Q: A helix tyrosine, flanked by two strand phenylalanines, marks this site on a GIY-YIG domain-containing protein from a Poribacteria bacterium.

The target is: MSKIEDFAFYGVTGHQYIFQVYPIGTEFKDIGGVYIFSRREINSQGSGTHNLLYIGQSISFPRRLTRLHDKWNSVFRNGGNCVCVYSDLNDGNRNKIEEDLIRKYQPPLNKRFE

The starting nanobody is: QVQLQESGGGLVMTGGSLRLSCAVSGRTVSSLDMAWFRQAPGKEREFVSGMNGVSGITYSADSVKDRFTISRDKTKNTVYLQMNSLKPEDTAVYYCAARPLNRAGSNRSVSGYAYWGQGTQVTVSS

Modelled complex:
Amino acid sequence: MSKIEDFAFYGVTGHQYIFQVYPIGTEFKDIGGVYIFSRREINSQGSGTHNLLYIGQSISFPRRLTRLHDKWNSVFRNGGNCVCVYSDLNDGNRNKIEEDLIRKYQPPLNKRFE
Amino acid sequence: QVQLQESGGGLVMTGGSLRLSCAVSGRTVSSLDMAWFRQAPGKEREFVSGMNGVSGITYSADSVKDRFTISRDKTKNTVYLQMNSLKPEDTAVYYCAARPLNRAGSNRSVSGYAYWGQGTQVTVSS
């Protein structure tokens, strides 16, 4: 599916991350990184406003971002319509970026009830 | 529910200073993204300055960034706007606004904020 936009998210450190935003259900190449499930709304200026629902990371987006994802149904119940991705293939940075963003945005579905 | 109450507005001469306060109740100030907006007569409400609740990082409109400073006091659960070098163009009703932490984008737009105070008048005379 076509990219909707590039979007800047900021971590608790203030570090900027430019994510690529796609509709949920987009098929990705076999790459990995950090991803965000969000409910995207259009503001009065025509730009996206995201309500971040869940933040995760994976070595493989196509293996992880399927309807078998453990948060898939909860994302849809909360009006999730977008998956935002930030590619990072070659180091341990995915975990650091994920934590930086989770601490900043505190998405409701990152609070676990096991 | 979040409630916001502004205070500290008034009449000030050009070049003067004022500090606005926004008392926050219902939630801790660090659990919210906070901002100040203003509205002059006949104009749309415009962004002035904002602060991220977790990091405390601030950002301001270009027209005020060297003159206005947003800050907070977590002990008093209060947000401030320090306004220096005031100009007649700064005359407006000033509003405190807040939104949940998990919202991104539109941090400079009215539509990005969920909770609003009633406003406080600032008048800058020549």

How do they meet?

A: All structures and binding outcomes here are computed, not measured. Numbering runs sequentially along each chain, with no antibody scheme. The binder's CDR3 places A104 against those target aromatics, Y105, F7 and F9, while its CDR2 touches target V12 and K104.

Q: Is the first round, V54Y with A104L, an upgrade?

A: No, it's a large predicted downgrade. Binder V54 rests on target V12, and A104 adds a backbone hydrogen bond with target H50 to its aromatic contacts. The variant has no reliable placement, and neither substitution can be blamed alone.

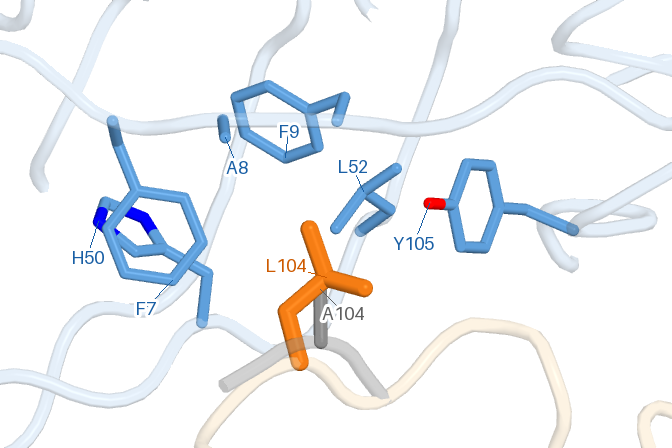
A104L is shown near target F7, F9 and Y105, with the old side chain gray, the new one orange and target residues blue. The close-ups each come from a single predicted structure, whose polar contacts are dashed; the text follows the consensus of the predictions, so the two can differ.

Q: Is V54A likely to hurt the interaction?

A: No, it's predicted to help, and it becomes the best design so far. This CDR2 position trades target V12 for K104, perhaps because a lone methyl fits more easily than branched valine.

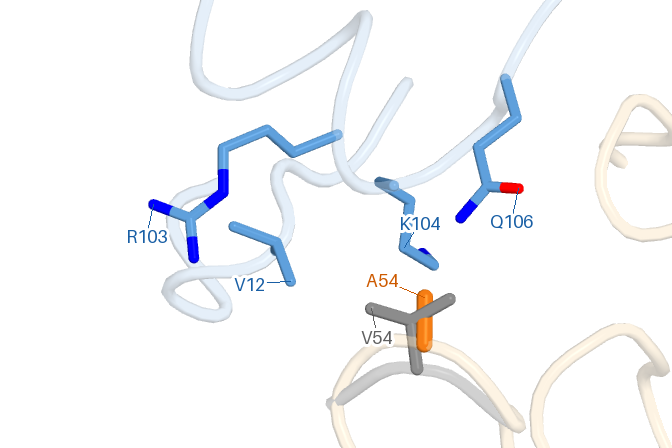
V54A is shown with target V12 and K104.

Q: Would dropping R103G mean missing a better binder?

A: No, predicted binding declines sharply. The CDR3 arginine hydrogen-bonds to target N51, and with glycine no dependable pose emerges. Losing the side chain may also loosen the loop.

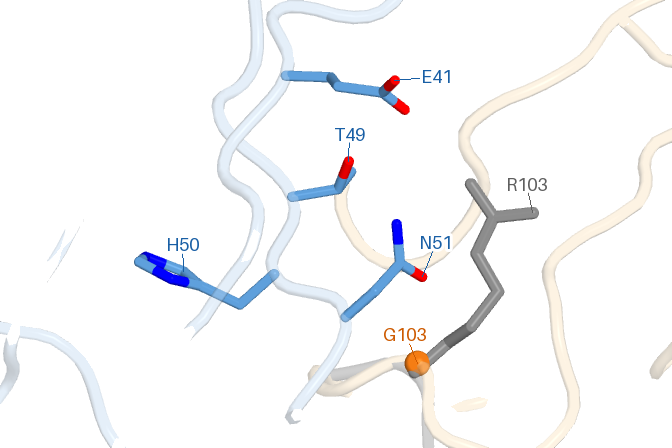
R103G is shown with target E41, T49 and N51.

Q: Does A54I with R103Q improve on the best design so far?

A: No, it's a large modelled downgrade. Position 54 moves from target K104 to Q106, and glutamine only grazes target N51 and its neighbours. Despite new contacts elsewhere, binder S55 loses target V12, and S106 its hydrogen bond to target T49.

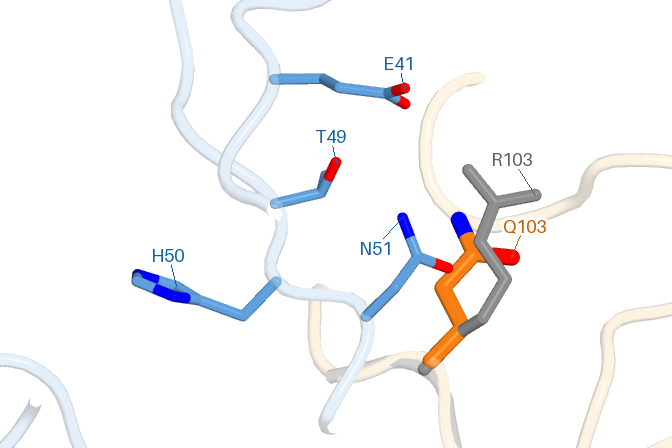
R103Q is shown with target T49, H50 and N51.

Q: Does A104N harm binding?

A: Yes, badly, in the prediction. No convincing pose remains. Asparagine is probably too large or too polar for alanine's place against the target's three aromatic rings.

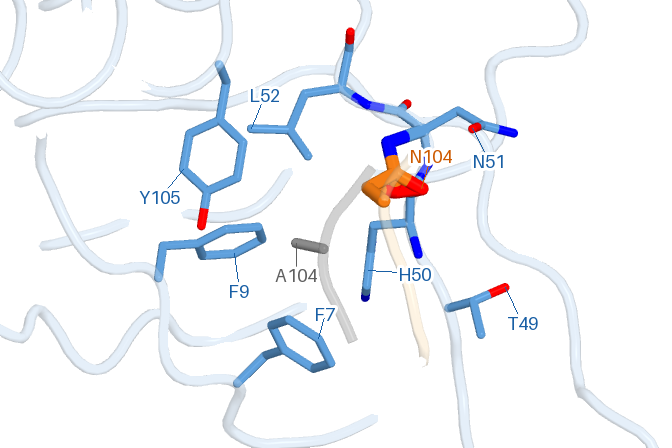
A104N is shown with target F7, F9 and Y105.

Q: I'm tempted to skip N52Y. Would I miss something better?

A: Yes, keep it; predicted binding improves, so it carries forward. Both side chains lie against target K104, but a ring may cover the lysine's carbon chain better. Binder N102 also gains packing with target L52.

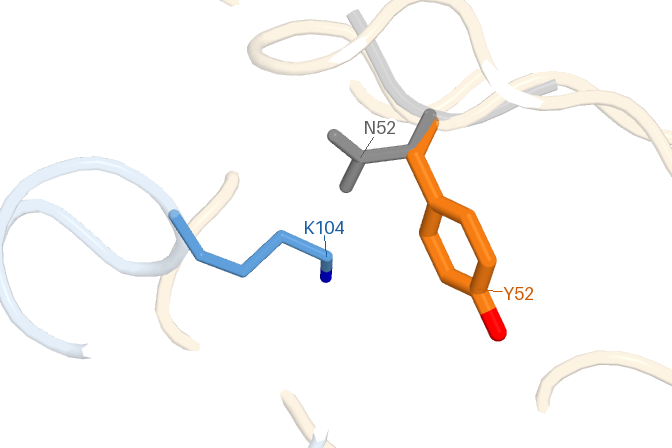
N52Y is shown with target K104.

Q: Is G105L an upgrade?

A: No, it's a steep computed downgrade. This CDR3 glycine only brushes target F7, G48 and T49, yet leucine leaves the binder's placement uncertain. The loop may need glycine's small size or backbone freedom.

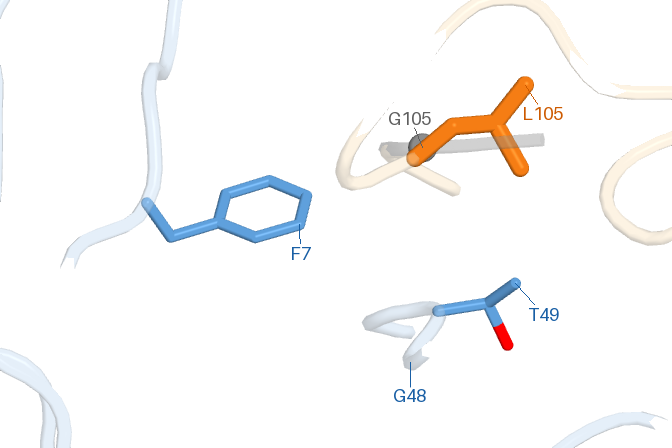
G105L is shown with target F7, G48 and T49.

Q: Is L101W likely to weaken the interaction?

A: Yes, the expected loss is large. Leucine in CDR3 sits against target Q106, whereas tryptophan yields no trustworthy pose, possibly because its rings don't fit.

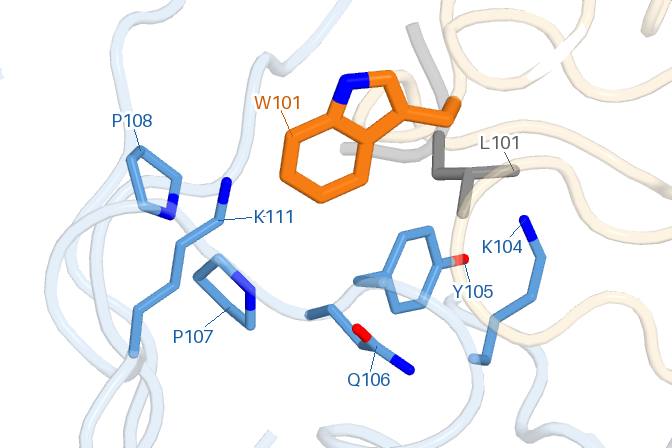
L101W is shown with target K104, Q106 and P108.

Q: Would leaving out A104Q cost me a better binder?

A: No, drop it; predicted binding falls steeply. Alanine's aromatic packing and backbone bond to target H50 give way to an unsettled pose. As with asparagine, a larger polar group seems unwelcome.

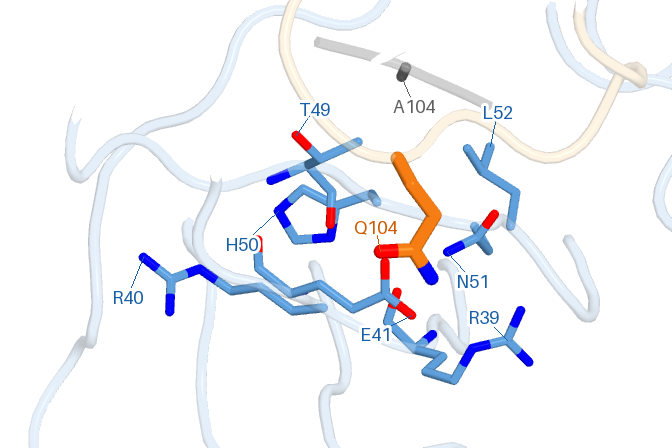
A104Q is laid onto the earlier design's pose, near target T49, H50 and N51.

Q: Is L101Y a step up?

A: No, it's a big predicted step down. Leucine's contact with target Q106 has no reliable replacement. Both aromatic substitutions fare badly, suggesting that rigid bulk is the trouble.

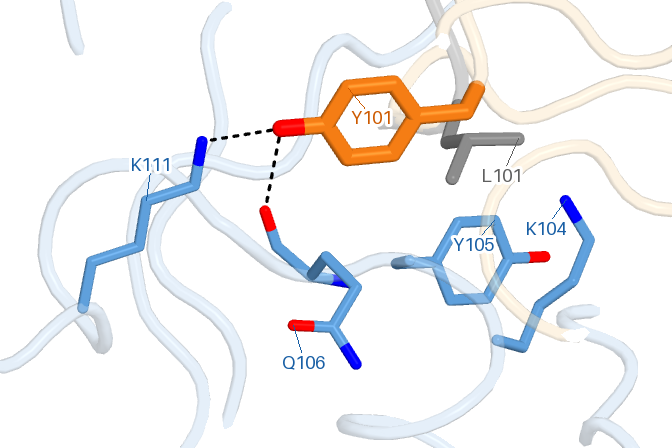
L101Y is shown with target K104, Y105 and Q106.

Q: Does A54V hurt?

A: Yes, modelled binding weakens. Restoring valine switches the contact from target K104 back to V12, so alanine's advantage holds with binder Y52 present.

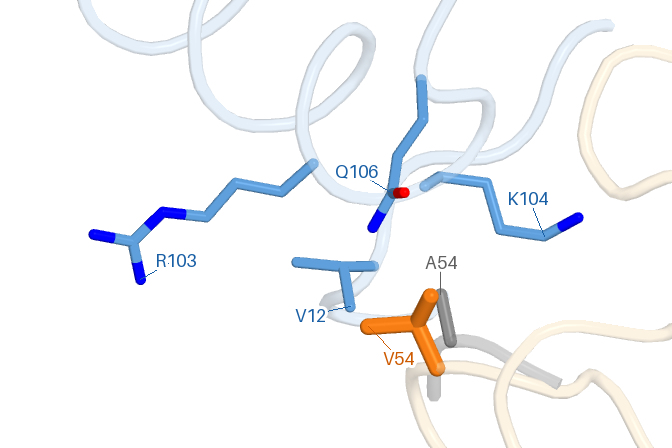
A54V is shown with target V12 and K104.

Q: Would I lose a better binder by discarding N102D?

A: No, predicted binding drops heavily. Aspartate keeps this CDR3 position's backbone bonds with target L52 and Y105, but loses the additional hydrogen bond to L52's backbone. That probably needs asparagine's amide, a donor that aspartate lacks. Binder R103 and S106 also lose contacts with target T49.

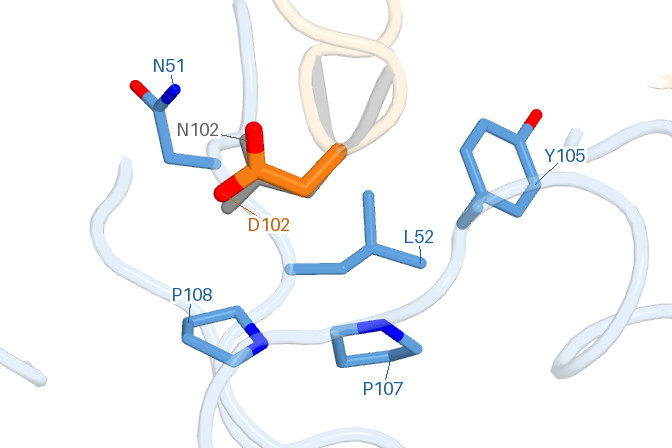
N102D is shown with target L52, Y105 and P108.

Q: Is S109E with S111E an upgrade?

A: Yes, a predicted upgrade, and both join the best design so far. In CDR3, S111 only skims target N43 and S44, while E111 rests against both and hydrogen-bonds to S44's backbone and side chain. Position 109 goes from no stable contact to brushing target N43 and Q45. Glutamate's reach may help, but neither substitution is tried alone.

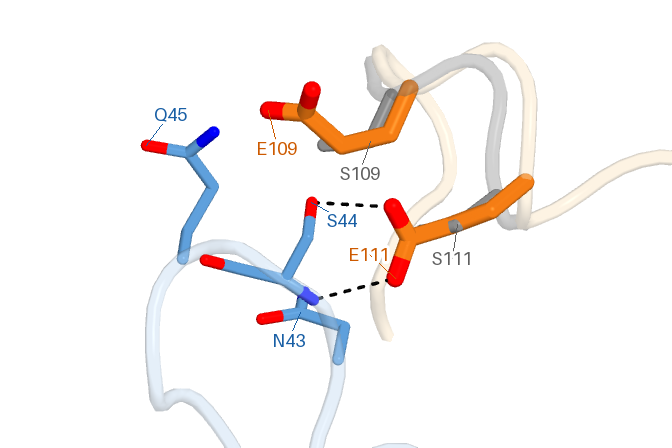
S111E and S109E are shown with target N43, S44 and Q45.

Q: Is S55G with S106V likely to do harm?

A: Yes, severe harm is predicted. Glycine gives up target V12, and valine, lacking a hydroxyl, still touches target T49 but loses the hydrogen bonds to it and N43. Binder Y52, A54 and R103 also lose packing, although D33 gains a salt bridge with target K104.

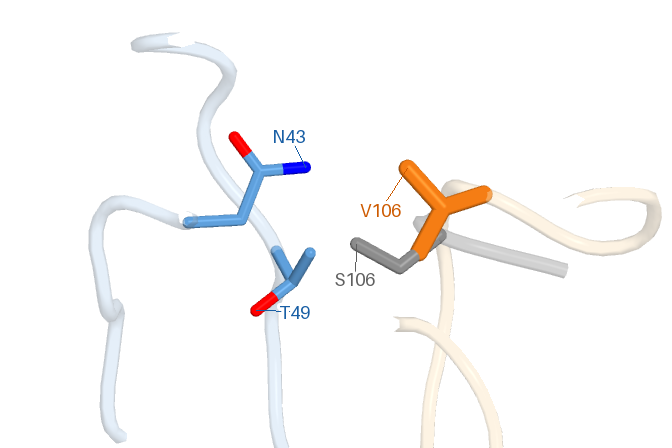
S106V is shown with target N43 and T49.

Q: Would omitting S55G alone mean missing an improvement?

A: No, computed binding declines as this CDR2 contact with target V12 fades. The loss is smaller than in the previous round, suggesting that S106V adds damage there.

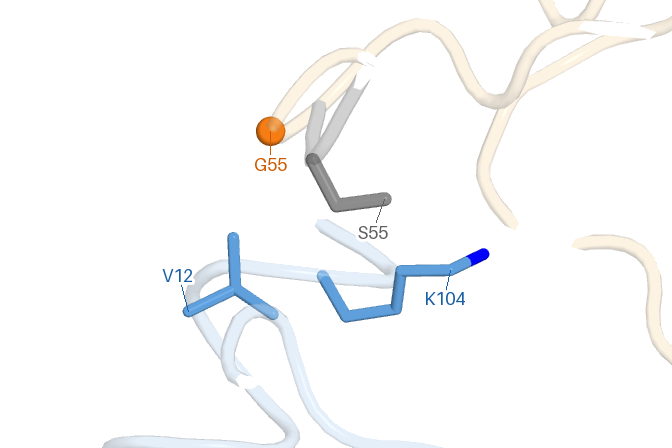
S55G is shown with target V12 and K104.

Q: Does Y52I with E109A beat the best design so far?

A: No, it's a predicted downgrade. Isoleucine still meets target K104, and alanine loses the light touch on target N43 and Q45. Binder D33 and L101 even gain polar interactions with target K104, so the contacts don't clearly explain the result.

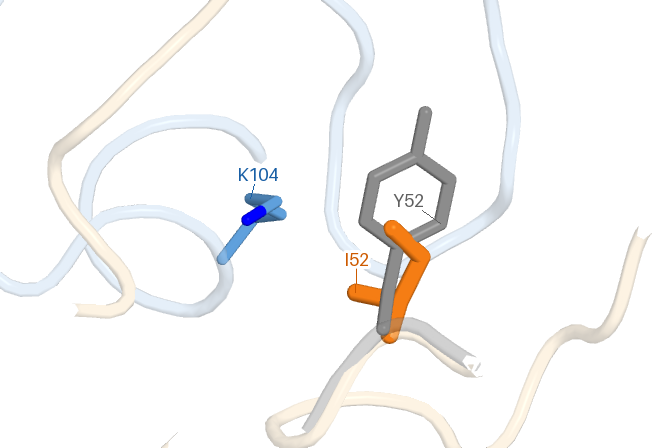
Y52I is shown with target K104.

Q: Does N102D hurt with both glutamates present?

A: Yes, the predicted loss is again large. Asparagine's bonds to target L52 and Y105 now give way to no credible pose, consistent with a need for its neutral amide.

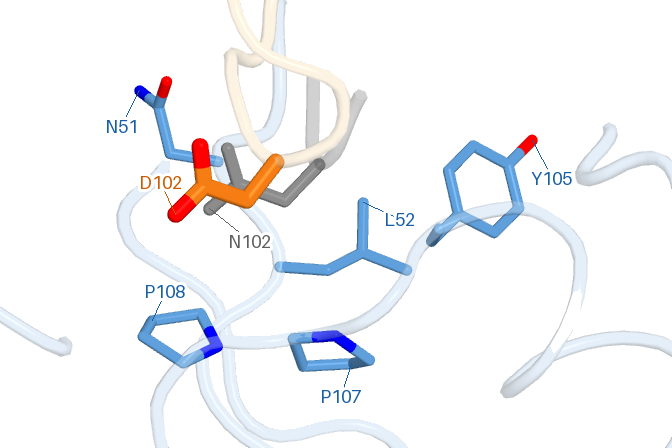
N102D is laid onto the earlier design's pose, near target L52, Y105 and P108.

Q: If I drop R103L with S106A, do I miss a better binder?

A: No, modelled binding is far worse. Binder R103 forms a salt bridge with target E41 and a hydrogen bond with N51, while S106 bonds to target N43 and T49. Neither nonpolar replacement holds a lasting contact, and the binder shifts position.

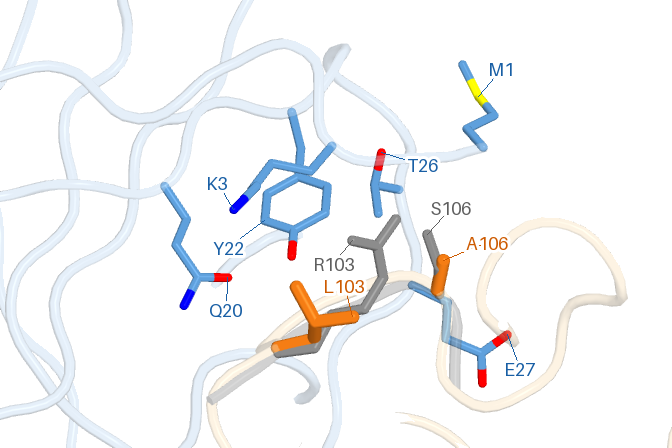
R103L and S106A are shown with the old binder laid onto the new pose, near target Q20, Y22 and E27.

Q: Is R103K an upgrade?

A: No, it's a predicted sideways move, so arginine stays. Lysine loses the contacts with target E41 and T49 and only grazes H50, N51 and Y105. Binder S106 also loses target T49. The contacts don't explain this tolerance, though the retained positive charge might.

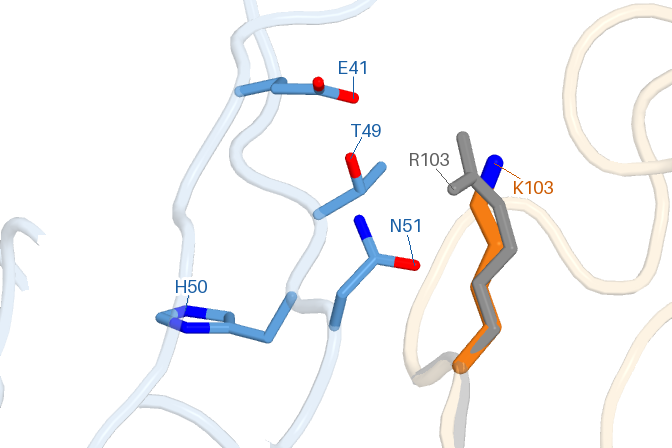
R103K is shown with target E41, H50 and N51.

Q: Which design comes out best overall?

A: The one carrying N52Y, V54A, S109E and S111E, predicted to bind far better than the start, with a confidently modelled interface.

Its sequence is: QVQLQESGGGLVMTGGSLRLSCAVSGRTVSSLDMAWFRQAPGKEREFVSGMYGASGITYSADSVKDRFTISRDKTKNTVYLQMNSLKPEDTAVYYCAARPLNRAGSNREVEGYAYWGQGTQVTVSS

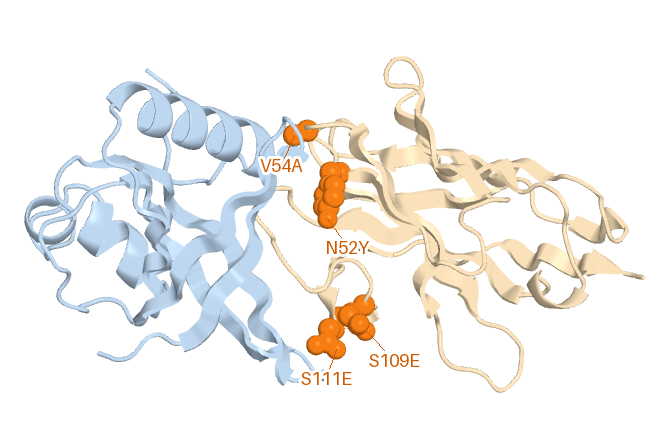
The final complex shows the target pale blue, the binder pale orange and side chains that differ from the start as orange spheres.

Q: What does this target want from a binder?

A: The predictions favor a CDR3 that bonds to the target's backbone and fits its aromatic patch closely. That means asparagine at 102 for target L52, alanine at 104 against target F7, F9 and Y105, glycine at 105, and leucine at 101 beside target Q106. They also favor a long positive side chain at 103, probably serine at 106, and the glutamate pair at 109 and 111 near target N43 to Q45. In CDR2, they prefer tyrosine at 52 and alanine at 54 against target K104, with serine at 55 on target V12.

They disfavor aromatics at binder position 101, aspartate at 102, larger residues at 54, 104 or 105, and glycine at 55 or 103.